The target was Regulator of RpoS from Herbaspirillum.

Target sequence: MNKTALIAASRADESRALTEWLAFNDIDIQTAGSGNGAIEQMTHGRPDIVLAQLSMDDMSGLRLAHYLKAHDGFSAVPVILLCRDEREMKLVNGQWPAFIFEAPLNQALISELKRELVN

Starting minibinder: MSEEEEEIAELFERAQELMEELFGEEVSIKMGVPKTEPGREEAKKALRALIDILEDAIEKIEEEEEE

Co-folded model of the target and the binder:
């Protein structure tokens, strides 16, 4: 069975590296542009994990995480918060597992890998 | 460091190793360890799920290279 990840992000450019990275490695990716969009997407099928930006336009990722945990249909799905930097990590303040992902060469890496696969 | 915090550190280290294998040393992750017991339980569940996803991805890549 394929594992699936749902990425909830209002700013696609900040999550693009992660999305491209996961898709390139045969991980099934679902995307939502907002917290409410992520909730609706999950009614169509529960992912194995949710990766949510802390700062989204309609709600924080932290609020999304608490919402999902409070609803029986979604409470088993683990959620990781995506923080842009140490300032956002401080805002989470240890309330939820949160990561800072830094992949500054994601587009260069993808281009290089494509070049190596094509002779 | 408690046994729970040690387990979380081990899970995070494993996730880092898998990410480095997939994308090299230039990918960096920093994690904030939750301060509450429910938060730490969620971290373990999330890290295990992430590890499973990463291990599956590596396995699929190896299968494709054999073909």
């Amino acid at each position: 069975m394929n594992k699936t990840a749902l990425i909830a992000a209002s700013r696609a450019d900040e999550s693009r590296a992660l999305t491209e990275w996961l898709a390139f490695n045969d991980i099934d990716i679902q995307t939502a542009g907002s917290g409410n969009g992520a909730i609706e997407q999950m009614t169509h099928g529960r992912p194995d994990i949710v990766l949510a930006q802390l700062s989204m336009d309609d709600m924080s990722g932290l609020r999304l995480a608490h919402y999902l945990k409070a609803h029986d249909g979604f409470s088993a799905v683990p959620v990781i918060l995506l923080c842009r930097d140490e300032r956002e990590m401080k805002l989470v303040n240890g309330q939820w597992p949160a990561f800072i992902f830094e992949a500054p060469l994601n587009q260069a890496l993808i281009s290089e890998l494509k070049r190596e696969l094509v002779n | 460091m408690s046994e729970e915090e040690e387990e979380i550190a081990e899970l995070f280290e494993r996730a880092q190793e898998l990410m480095e294998e997939l994308f090299g040393e230039e990918v960096s992750i920093k994690m904030g360890v939750p301060k509450t017991e429910p938060g730490r339980e969620e971290a373990k569940k999330a890290l295990r799920a992430l590890i499973d996803i990463l291990e599956d991805a590596i396995e699929k890549i190896e299968e494709e290279e054999e073909e």

All structures and outcomes here were computed by a model, and none was measured in a lab.

## Mutant 1: A46W

A46W, in the binder's second helix, reduced predicted binding. Alanine had rested against target I80, while tryptophan also reached I49, L51, P78 and V79. Contacts shifted elsewhere too, with binder L47 leaving target F99. The bulky ring may have disturbed the surrounding fit despite touching more of the target. The starting design was kept.

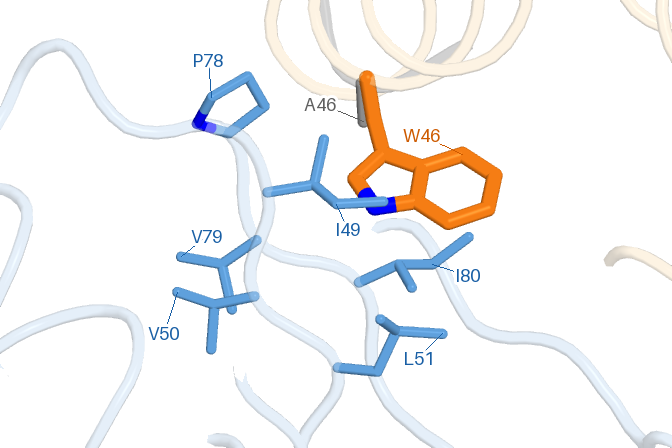
A46W beside target I49, L51, P78, V79 and I80, with the old side chain gray, the new one orange and target residues blue. Here and below, any dashes link polar atoms that lie close in one sampled model; some don't hold up in repeat predictions, and the text doesn't count them.

## Mutant 2: I29V

Shortening a side chain on the binder's strand with I29V improved predicted binding. Valine lay against target F99 and F101, just as isoleucine had. The new contacts arose elsewhere, between binder L22 and target N25 and between binder E42 and target P78. Valine retains the branched, hydrophobic character that suits a strand, and its smaller size perhaps let the binder settle more comfortably. I29V was carried forward.

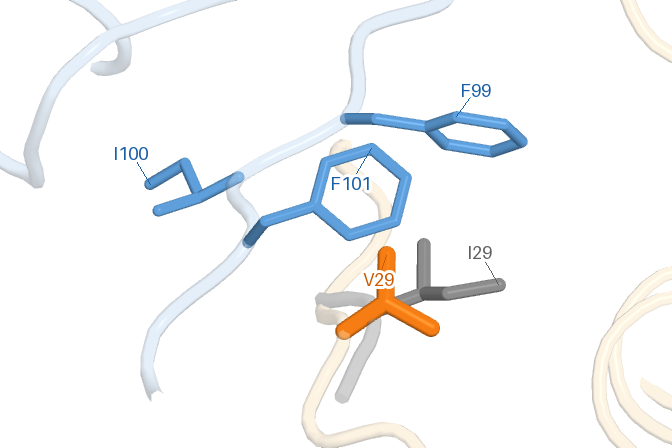
I29V beside target F99, I100 and F101.

## Mutant 3: D56E

D56E, in the second helix, left predicted binding essentially unchanged. Aspartate had only grazed target M1 and K3. The longer glutamate met N2 and K3 and hydrogen-bonded to the K3 backbone, but binder K60 lost its salt bridge to target D26. These changes may have offset each other, and the mutation was not kept.

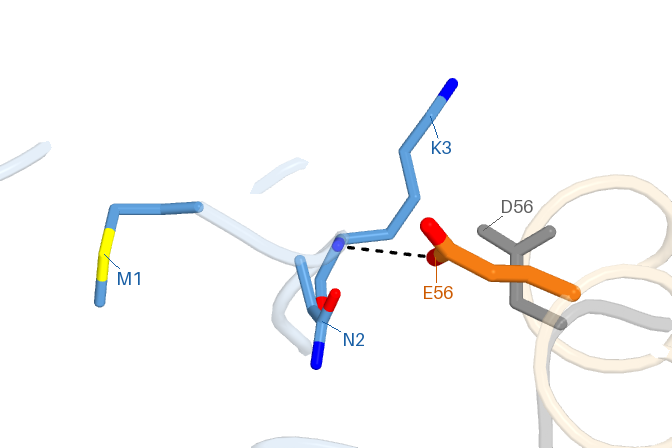
D56E near target M1, N2 and K3.

## Mutant 4: E64A

Near the end of the second helix, E64A made no appreciable difference to predicted binding. Glutamate had sat close to the similarly charged target D26, whereas alanine had no lasting contact with the target. Removing a repulsion can help, but this one was probably weak, as is common between charges exposed to water. The binder retained E64.

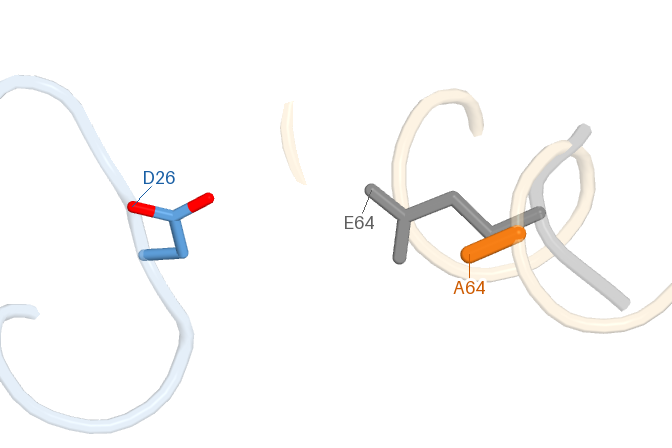
E64A with target D26.

## Mutant 5: D52A

By the model, the D52A mutant was about as likely to bind as the best design so far. This second-helix position touched target K3 with either side chain, suggesting that a negative charge beside that lysine was dispensable. The mutation was set aside.

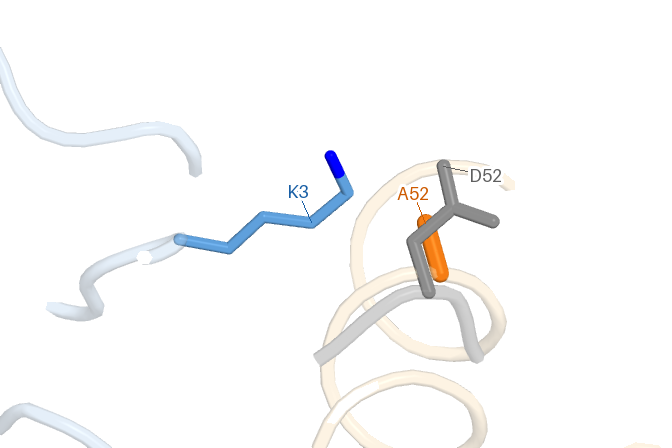
D52A next to target K3.

## Mutant 6: K30D

Reversing a charge on the strand with K30D brought a predicted loss. Lysine had formed a salt bridge with target E86 and a backbone hydrogen bond with target I100. Aspartate preserved only the backbone bond, which needs no particular side chain. The likely cost was replacing an attraction to E86 with a like charge, and aspartate also tends to suit strands poorly. Binder K30 stayed.

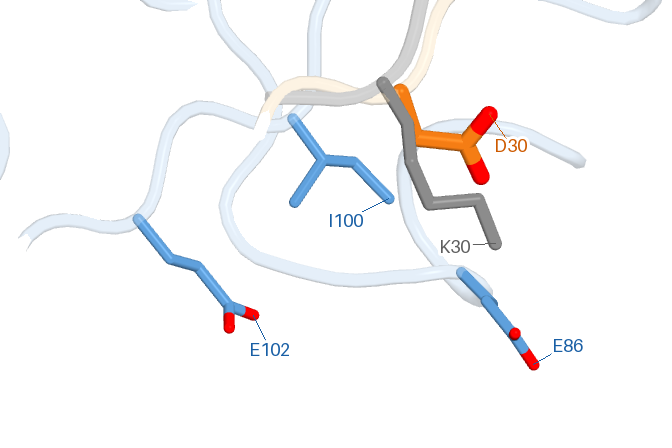
K30D with target E86, I100 and E102.

## Mutant 7: E25Q

Predicted binding held steady with E25Q, in the loop after the first helix. Glutamate had only brushed target L105 and N106. Glutamine settled against both, reached target W21 and hydrogen-bonded to the N106 backbone, while binder K35 lost its packing against target N93. The contacts did not clearly explain why the closer fit brought no benefit, and the mutation was dropped.

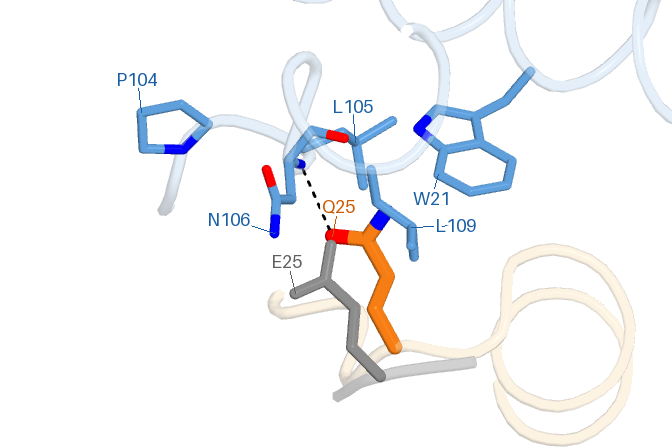
E25Q among target W21, P104, L105, N106 and L109.

## Mutant 8: I61Q

The modelled interface deteriorated with I61Q, late in the second helix. Isoleucine had leaned on target N25, which glutamine hardly reached. Farther away, binder E42 lost its contact with target P78 and its hydrogen bond to the target V79 backbone. Such distant changes suggested that the polar replacement altered how the whole helix sat. It was not adopted.

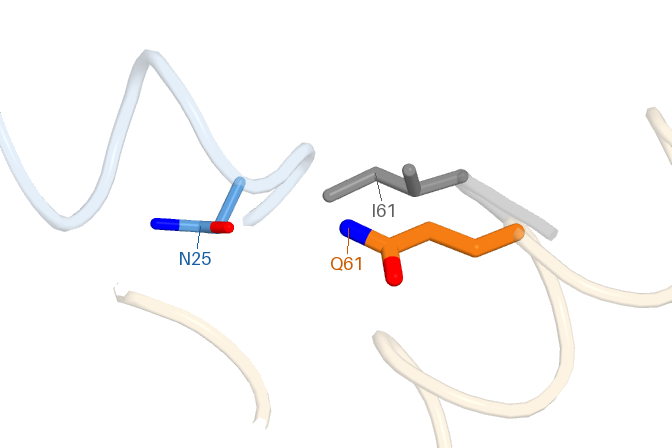
I61Q beside target N25.

## Mutant 9: L22V

L22V, in the binder's first helix, produced neither a predicted gain nor a loss. Valine maintained leucine's contact with target N25, so a smaller hydrophobic side chain appeared sufficient there. The best design so far still carried only I29V.

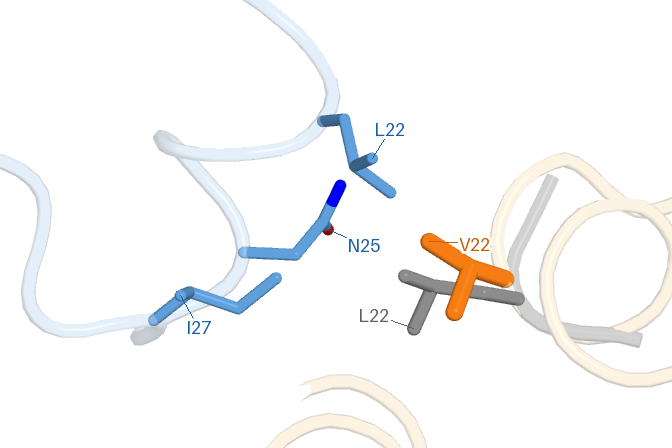
Binder mutation L22V with the target's own L22, N25 and I27.

## Mutant 10: M31N

M31N, on the strand, made the design less likely to bind, by the model. Methionine had packed against target F99, whereas asparagine only skimmed M89, A98 and F99. Binder V29 also lost touch with target F101. A short polar side chain was probably a poor substitute for flexible, hydrophobic methionine against an aromatic ring, and the mutation was discarded.

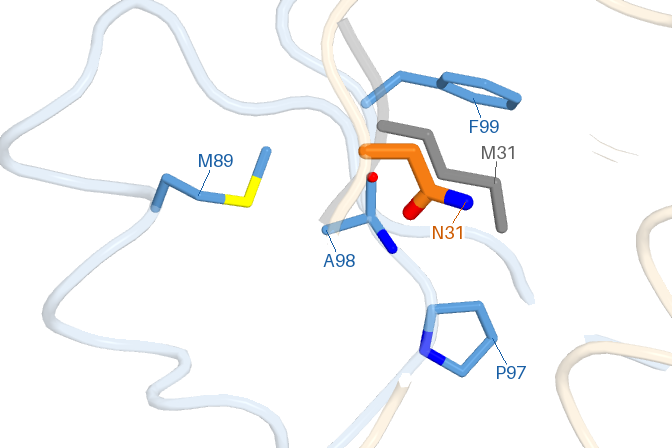
M31N near target M89, P97, A98 and F99.

## Mutant 11: K45V

With K45V, in the second helix, predicted binding stayed about level. Lysine had touched target P78 while lying near the positive target K69. Valine kept the P78 contact and removed the like-charge pairing. As with E64A, relieving an apparent repulsion seemed to matter little, and the lysine remained.

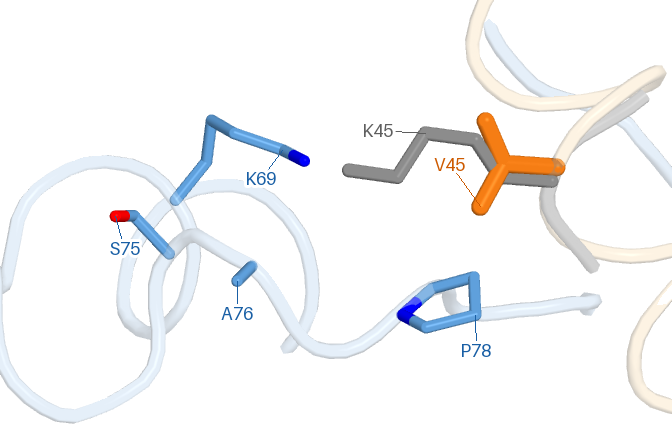
K45V with target K69, S75, A76 and P78.

## Mutant 12: I61V

I61V left the modelled interface about as favorable as before. Valine no longer made a consistent contact with target N25, so losing that contact was unlikely to explain the earlier result with glutamine. Together, the two mutants suggested that hydrophobic character mattered more at this second-helix position than reaching the target. Isoleucine was retained.

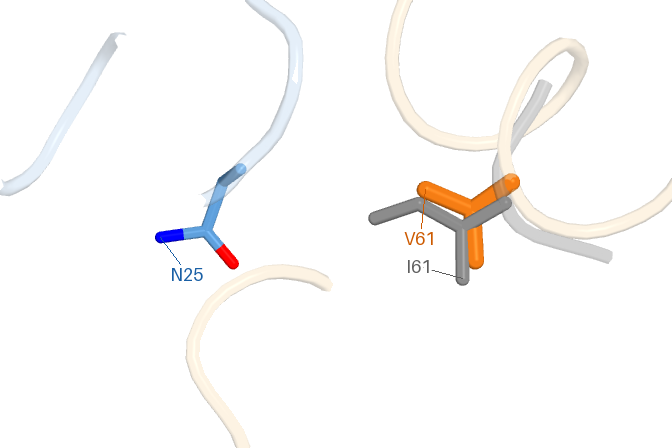
I61V beside target N25.

## Mutant 13: M31V

Back on the strand, M31V caused a large predicted loss. Valine still touched target F99, but binder E42 lost its contacts with target P78 and the V79 backbone, and binder K60 lost its salt bridge to target D26. The contacts did not fully account for the size of the drop. Since both polar asparagine and hydrophobic valine fell short, methionine's length and flexibility were probably important. Binder M31 stayed.

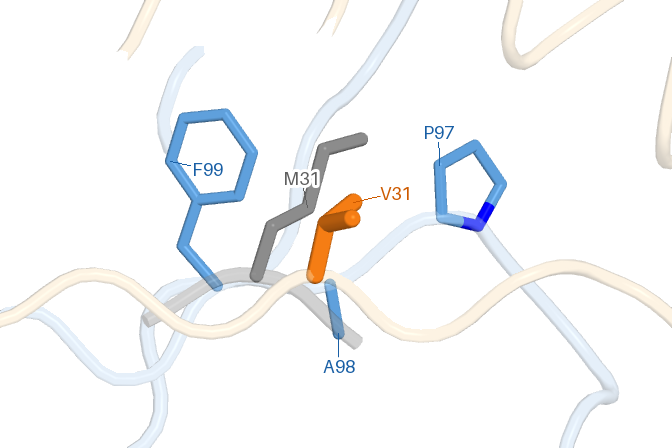
M31V with target P97, A98 and F99.

## Mutant 14: E42I

Predicted binding was reduced by E42I, in the second helix. Glutamate had formed a salt bridge with target K69, hydrogen-bonded to the V79 backbone and rested against P78, W96 and P97. Isoleucine held on to only W96 and P97. This site seemed to favor a side chain that combined packing with a charged tip, and the glutamate was kept.

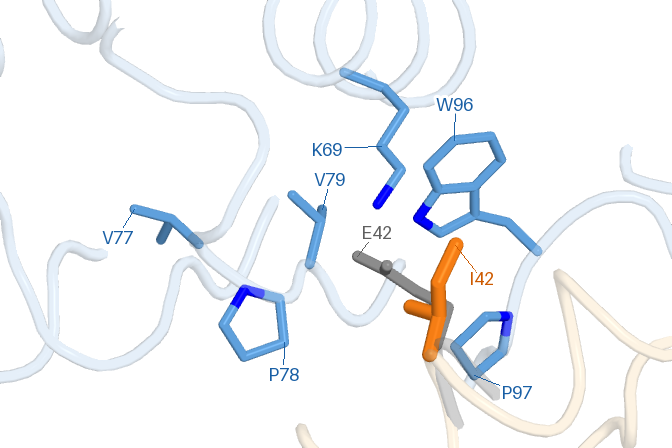
E42I among target K69, P78, V79, W96 and P97.

## Mutant 15: P38E

P38E, at the start of the second helix, gave a predicted gain. Proline had made no persistent target contact, while glutamate formed a salt bridge with target K69 and lay against W96. Binder M19 also reached target W21, and binder K45 engaged target S75 and A76, although binder P34 left target W96 and P97 and binder E42 left P78.

A second acidic partner for K69 plausibly drove the gain, though removing the rigid proline may also have let the backbone adjust. P38E joined I29V in the best design so far.

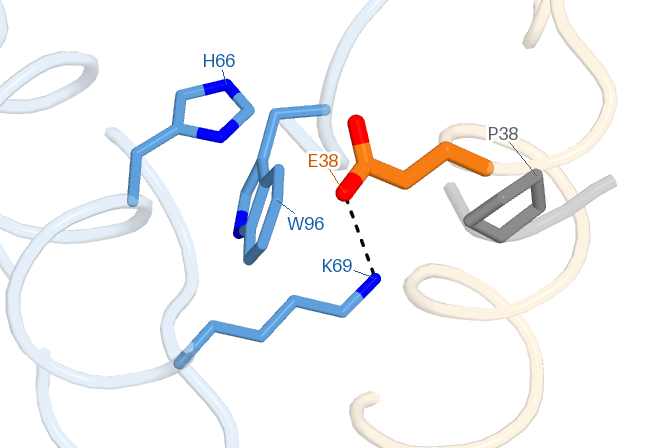
P38E with target H66, K69 and W96.

## Mutant 16: I53L

I53L, in the second helix, had no clear effect on predicted binding. Isoleucine had touched target K3, I27, D48 and I49, and leucine kept only K3 and I27. Among other shifts, binder E41 gained a salt bridge to target K69. The site appeared to tolerate either hydrophobic shape, and the mutation was not carried forward.

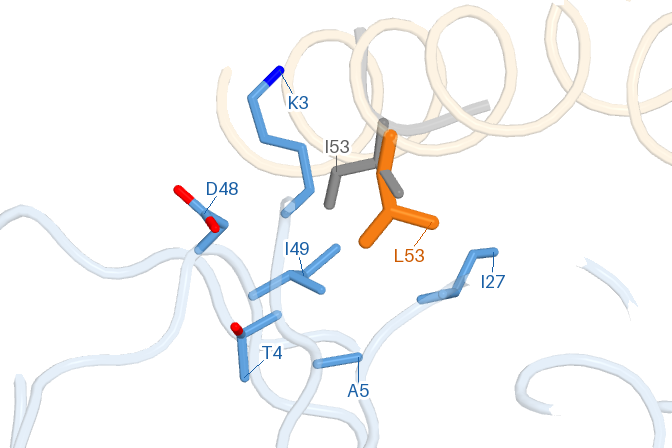
I53L among target K3, I27, D48 and I49.

## The resulting design and what the predictions favor

The best design overall combined I29V and P38E, and its predicted binding was greatly improved over the start. The model was confident in its interface.

Final sequence: MSEEEEEIAELFERAQELMEELFGEEVSVKMGVPKTEEGREEAKKALRALIDILEDAIEKIEEEEEE

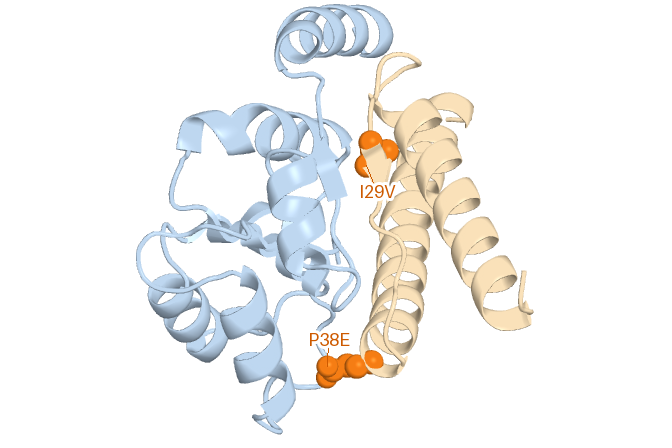
The final complex, with the target pale blue, the binder pale orange and the side chains of binder V29 and E38 as orange spheres.

The predictions favor a binder whose strand and flanking residues pair with the target backbone at A98, I100 and E102, while hydrophobic side chains cover target F99 and F101. Binder F12, M19, V29, M31, L47 and L50 supplied that cover, although only positions 29 and 31 were varied. The preferred residues were compact valine at 29 and long, flexible methionine at 31.

Around this core, the predictions favor complementary charges: lysine at binder position 30 for target E86, and glutamates at 38 and 42 that reach target K69 while lying against W96. Along the second helix, they favor a small residue at 46, facing target I80, and hydrophobic residues at 53 and 61.

The changes to avoid, by the model, are a bulky ring at binder position 46, shorter side chains at 31, a reversed charge at 30, loss of the acid at 42 and a polar residue at 61. Adding peripheral contacts or removing isolated like-charge pairs brought no predicted benefit.